# Minibinder variants against bacterial acyl carrier protein

Target, bacterial acyl carrier protein: MSDVAERVKKIVVEHLGVEPEKVVEGANFIEDLGADSLDTVELVMAFEEEFGVEIPDDAAETIVTVGDAVKFLSKSA

Starting minibinder: SPEARRKLRKAKLERIRNILIGMAKEIKSDIADAKAVGDPKAKKLVKIKKKKLVKAYALIDKVEELLKALN

Co-folded model of the target and the binder:
Amino acid sequence: MSDVAERVKKIVVEHLGVEPEKVVEGANFIEDLGADSLDTVELVMAFEEEFGVEIPDDAAETIVTVGDAVKFLSKSA
Amino acid sequence: SPEARRKLRKAKLERIRNILIGMAKEIKSDIADAKAVGDPKAKKLVKIKKKKLVKAYALIDKVEELLKALN
Repeated sequence: MSDVAERVKKIVVEHLGVEPEKVVEGANFIEDLGADSLDTVELVMAFEEEFGVEIPDDAAETIVTVGDAVKFLSKSA
Repeated sequence: SPEARRKLRKAKLERIRNILIGMAKEIKSDIADAKAVGDPKAKKLVKIKKKKLVKAYALIDKVEELLKALN
């Protein structure tokens, strides 16, 4: 598992309070991990802070799964 | 340009702040409604919503700090 993937997983577990085993690349933040609208704002801001990047609104819309987040942050970071 | 990027970032943060304020207002209304019902399900919802409200205010505070840093 990549360094980015490990850091994303840690953030997701910490902020959503989900079992680490559920945080797989295909996991949908909303449908699989139970994130609501407030959680998604929190996650995006947490990712930006951890990786020192800005996630544009149009990029945030394409980040649906954990794998989407890892992919975007790997290219940006 | 650096000035253009700063303006776009400021506009994004202001939009996020407005969204969070709206969410906080909705959560406060949900808490009031649940307290009026008062059954065991509603009491659990109040606890969950109170935690969400704390989170919403923490995010608003963080956004305000980021906006202050851009000025």

All structures and effects described here are computed predictions, and none has been confirmed by experiment.

## Binder helix 2 and the target from D36 to M45

Following K52M in helix 2, the binder is predicted to bind the target far more weakly than the starting design, which serves as the baseline. Binder K52 forms salt bridges with target D36 and D39, whereas the methionine variant cannot be placed reliably on the target. Methionine has similar reach but no charge, so the likely cause is that two neighbouring aspartates lose a positive partner. K52 stays.

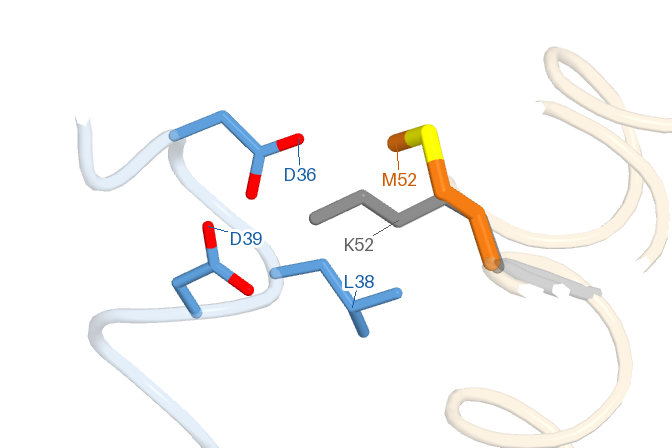
K52M laid onto the earlier design's pose, with the old side chain in gray, the new one in orange and target D36, L38 and D39 in blue. Throughout, dashed lines are the polar contacts of just the one model drawn; the discussion ignores those that don't recur across predictions.

With L59V in helix 2, the binder is expected to bind worse. Binder L59 rests against target L38 and E42, and after the swap the binding geometry is uncertain. Valine is still hydrophobic, but it is shorter and less favourable in a helix, so it probably fills this space less well. The baseline keeps L59.

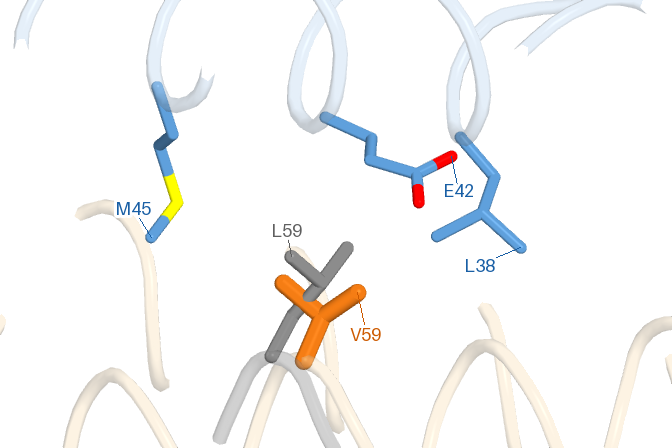
L59V beside target L38, E42 and M45.

The prediction for L66M, near the end of helix 2, is improved binding. Binder L66 has no consistent contact with the target, while the methionine just grazes target M45. Its longer, flexible side chain may extend the hydrophobic surface, though so light a contact explains the gain only in part. This variant becomes the baseline.

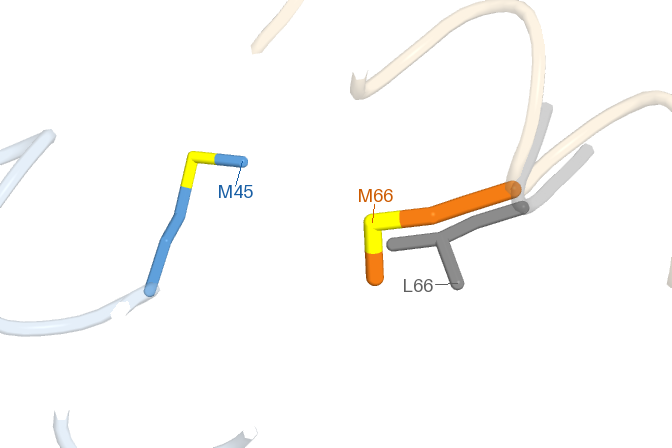
L66M beside target M45.

Following L59Q, modelled binding is far weaker. In the current baseline, binder L59 lies against target E42 and M45; with glutamine there, no dependable arrangement of the complex emerges. A polar amide is costly to bury without hydrogen-bond partners, and together with the valine result this suggests that the site needs both leucine's reach and its nonpolar character. The swap is dropped.

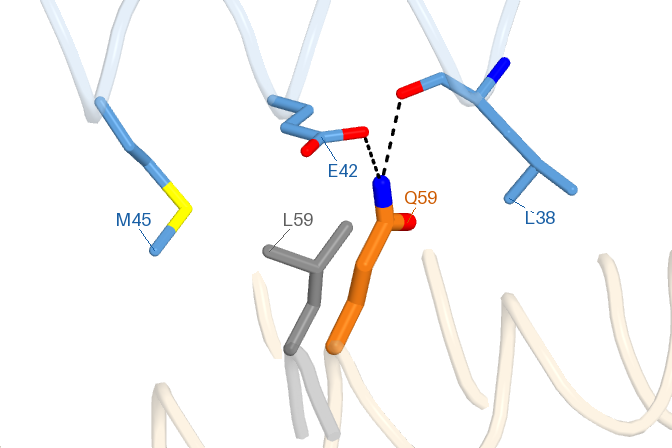
L59Q beside target L38, E42 and M45.

## Binder helix 1, from target S37 to the E54 loop

With M23H in helix 1, the binder is expected to bind worse. Binder M23 covers target S37 and L38, but histidine keeps only the L38 contact. A rigid, polar ring probably follows this surface less closely than an aliphatic side chain does. The baseline is unchanged.

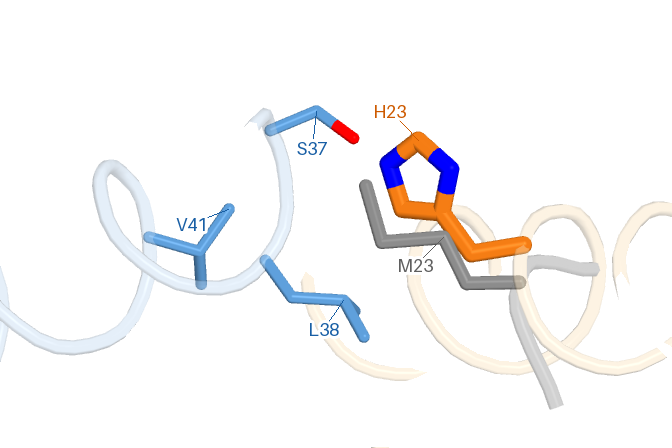
M23H beside target S37, L38 and V41.

The prediction for K12H, also in helix 1, is greatly improved binding. Binder K12 makes a salt bridge to target E48 and a hydrogen bond to the backbone of target I55. Histidine trades these for a hydrogen bond to E48 and packing against both E48 and E54. One helical turn away, binder I16 also comes into contact with target M45.

The compact ring may let helix 1 sit more snugly while still giving E48 a polar partner. Even facing acidic residues, then, fit can apparently count for more than a full positive charge. H12 joins M66 in the baseline.

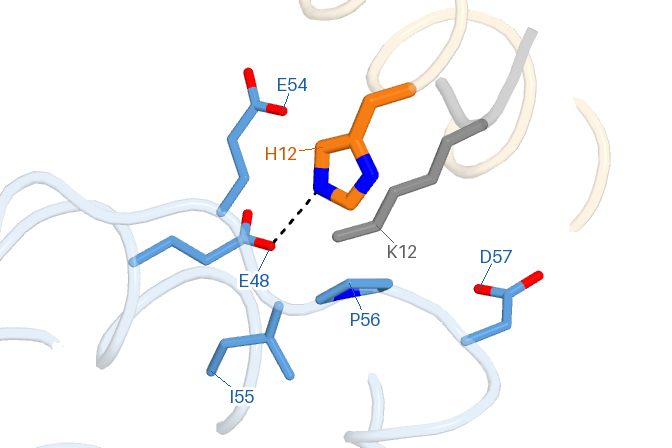
K12H beside target E48 and the stretch from E54 to D57.

Following R9M, the binder is predicted to bind more weakly. Binder R9, early in helix 1, lies along target loop residue E54 and forms a salt bridge with it. Methionine only brushes E54 and cannot pair with its charge, so lost packing and lost attraction may both contribute. A new contact between binder K52 and target L38 does not make up the difference, and R9 stays.

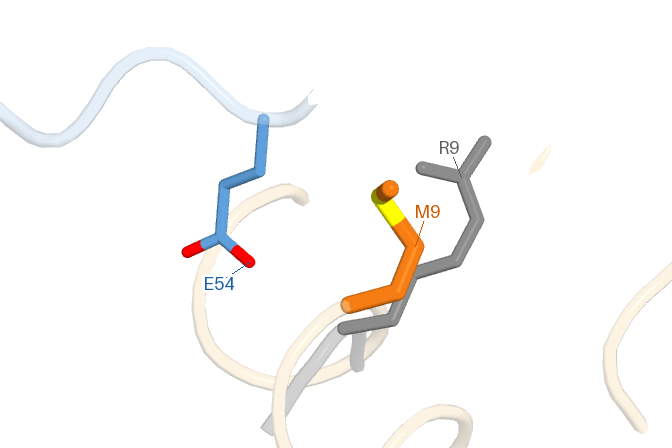
R9M beside target E54.

## The helix 2 surface and the contacts around E54

With Y57H in helix 2, the binder is expected to bind about the same. Neither tyrosine nor histidine at binder position 57 makes a lasting contact with the target, which fits the lack of effect. The baseline keeps Y57.

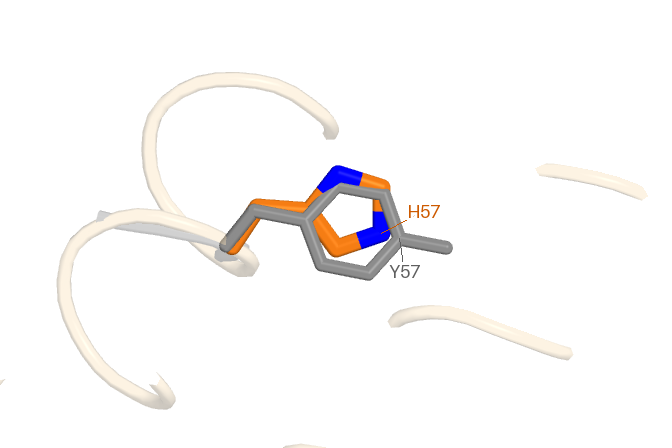
Y57H, with no target residue close enough to be drawn.

The prediction for L8G in helix 1 combined with L59V in helix 2 is greatly impaired binding. Binder position 8 only skims target E54 both before and after the swap. L59 touches target L38, E42 and M45, whereas valine reaches M45 alone. Elsewhere, binder R9 loses its packing and salt bridge with target E54, and binder K52 loses its salt bridge to target D39.

Glycine tends to loosen helices and could unsettle the adjacent R9, while valine thins the central packing. L59V is already unfavourable on an earlier baseline, but L8G is not tested alone, so the loss cannot be divided between them. Neither swap is kept.

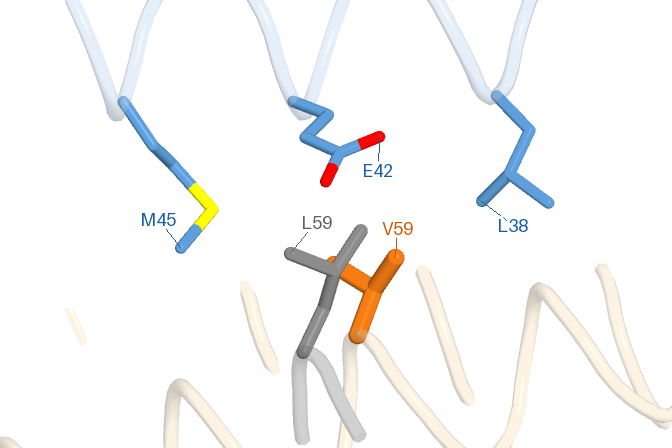
L59V beside target L38, E42 and M45.

Following H12I, computed binding is far weaker. Binder H12 hydrogen-bonds to target E48 and sits against E48 and E54, while isoleucine manages only a glancing contact with target D57. The contact between binder I16 and target M45 disappears too. Hydrophobic bulk alone seems insufficient here, probably because isoleucine offers neither a flat ring nor a side-chain hydrogen bond. H12 stays.

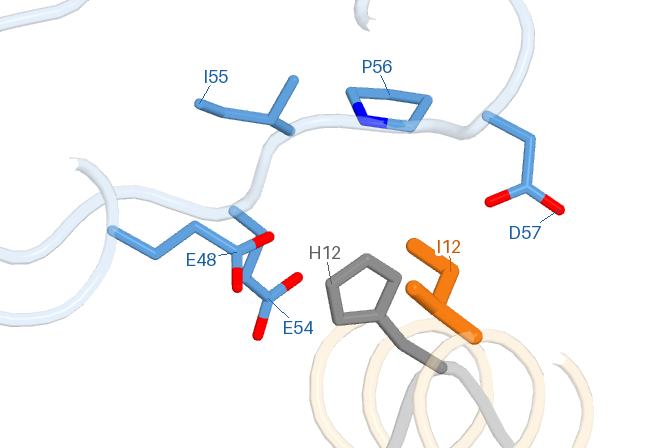
H12I beside target E48 and the stretch from E54 to D57.

## The target helix from L38 to E49

With K55Y in helix 2, the binder is expected to bind much worse. Binder K55 lies across target L38 and E42 and forms salt bridges to D39 and E42. Tyrosine preserves that packing and hydrogen-bonds to E42, but it no longer engages D39, and binder L59 loses contact with target M45. The bulky ring may both fail to serve the two acids and disturb the neighbouring packing. The swap is not carried forward.

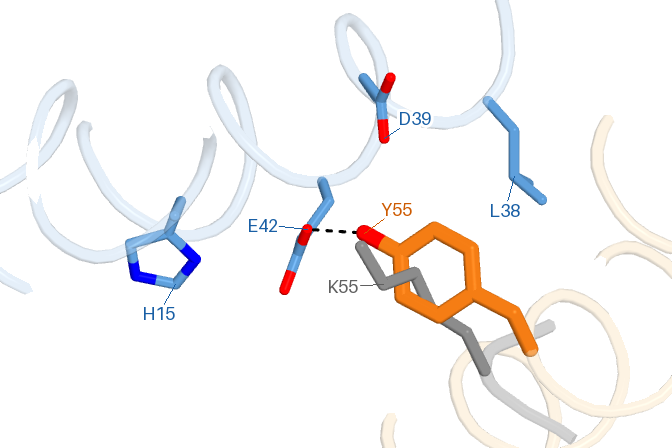
K55Y beside target H15, L38, D39 and E42.

The prediction for I19L in helix 1 is essentially unaltered binding. Binder I19 only just reaches target V41, and leucine packs against it more fully. The extra contact brings no clear benefit, for reasons the contacts do not reveal. The baseline keeps I19.

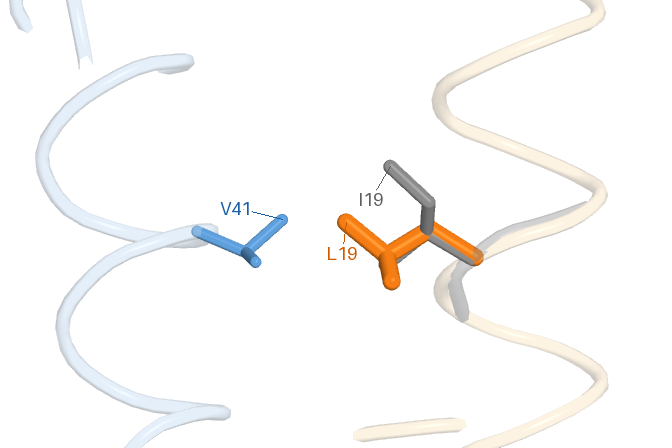
I19L beside target V41.

Following K62I in helix 2, the binder is predicted to bind about as strongly as before. Binder K62 forms a salt bridge with target E49, which isoleucine gives up for a faint contact with target M45. Either this peripheral salt bridge contributes little or the nonpolar contact offsets its loss. K62 stays.

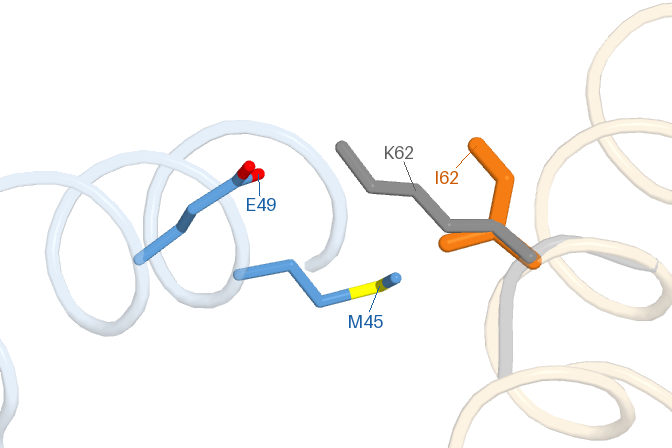
K62I beside target M45 and E49.

With L59R in place, the binder is expected to bind much worse. Binder L59 nestles among target L38, E42 and M45, and the arginine variant has no well-defined position on the target. Although arginine could in principle pair with E42, its long, charged side chain probably fits poorly between two hydrophobic residues. As with valine and glutamine, the result points to a nonpolar space that suits leucine, which the baseline retains.

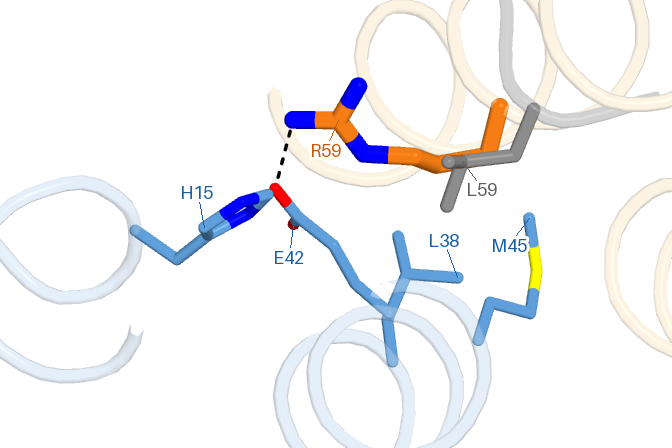
L59R beside target H15, L38, E42 and M45.

The prediction for K62Y is impaired binding. The salt bridge from binder K62 to target E49 becomes a hydrogen bond, and the tyrosine ring leans on target M45. These contacts look reasonable and do not by themselves explain the decline. Since uncharged isoleucine is tolerated here, the ring's size or shape is a likelier cause than the lost charge. The baseline again keeps K62.

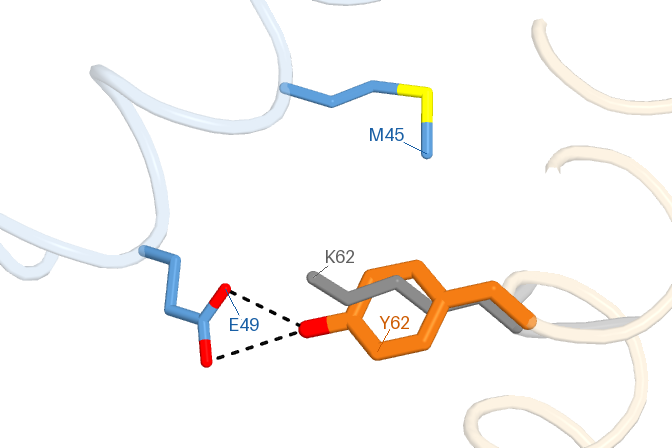
K62Y beside target M45 and E49.

## The two ends of the interface, at L38 and D57

Following M23L in helix 1 and K55Q in helix 2, the binder is predicted to bind more strongly. Binder L23 keeps methionine's contacts with target S37 and L38 but drops the one that M23 makes with V41 in this baseline. Binder Q55 stays against target L38, no longer packs against E42, and replaces the salt bridges to D39 and E42 with hydrogen bonds to both. Binder K52 also gains packing against L38.

Unlike tyrosine, glutamine is slim and engages both acids, and unlike histidine, leucine keeps position 23 nonpolar. The pair may therefore fit better around target L38, but neither swap is tested alone and neither can take the credit. Both enter the baseline.

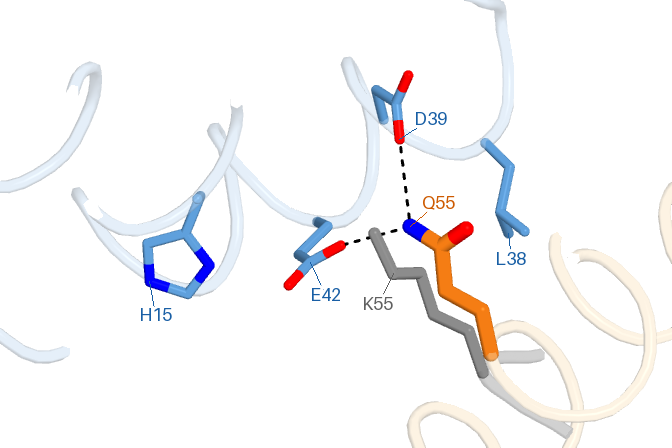
K55Q beside target H15, L38, D39 and E42.

With H12R and R15H together in helix 1, the binder is expected to bind worse. Arginine at binder position 12 forms salt bridges with target E48 and D57 and a hydrogen bond to the backbone of I55, but lacks histidine's packing against E48 and E54. At binder position 15, a marginal contact with target D57 becomes a hydrogen bond. On the other helix, binder K62 loses its packing against target M45.

The variant thus gains polar contacts and loses packing. R12 resembles the original lysine in how it meets the target, which fits a preference for histidine there, although the effects of the two swaps cannot be separated. Neither is kept.

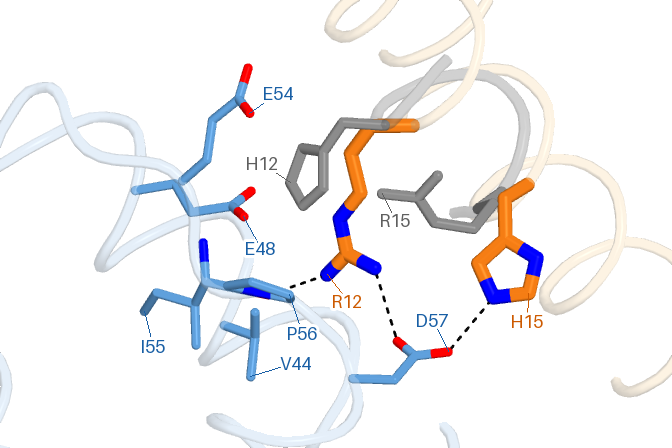
H12R and R15H beside target V44, E48 and the stretch from E54 to D57.

## The whole interface

The best design of the series carries K12H, M23L, K55Q and L66M. It is predicted to bind far better than the starting design, and its interface is modelled with confidence.

Final minibinder: SPEARRKLRKAHLERIRNILIGLAKEIKSDIADAKAVGDPKAKKLVKIKKKKLVQAYALIDKVEEMLKALN

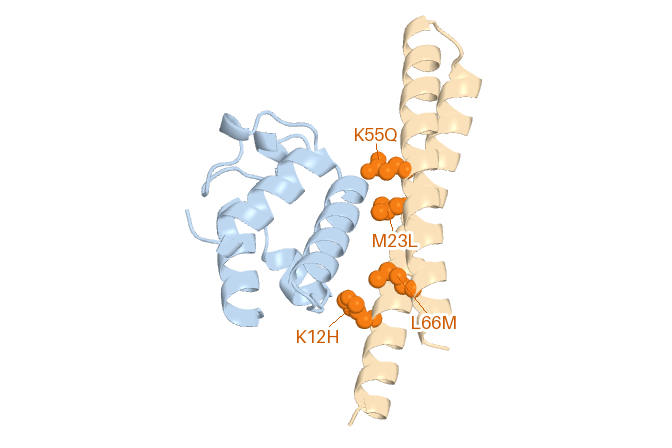
The final complex, with the target in pale blue, the binder in pale orange and the side chains that differ from the start as orange spheres.

The predictions favor a binder that covers the target's hydrophobic strip of L38, V41 and M45 with aliphatic side chains. Binder L59 is central, and shorter, polar or charged replacements all fare worse. Around it, binder L23 and A56 meet L38, L20 meets V41, and I16 and V63 meet M45. Methionine is preferred to leucine at binder position 66, at the edge of this patch.

Along the target's acidic border, the favored partner depends on the site. Binder position 52 does better with lysine facing D36 and D39, and position 9 with arginine beside E54, than either does with methionine. Position 12 does best with histidine, which both packs and hydrogen-bonds at target E48. Position 55 appears to need a slim polar side chain that reaches both D39 and E42, such as glutamine in combination with L23.

The predictions argue against stripping the charge from binder positions 9 and 52, and against histidine at 23, isoleucine at 12, or tyrosine at 55 or 62. They favor close packing backed by well-placed polar contacts over simply adding salt bridges to this acidic target.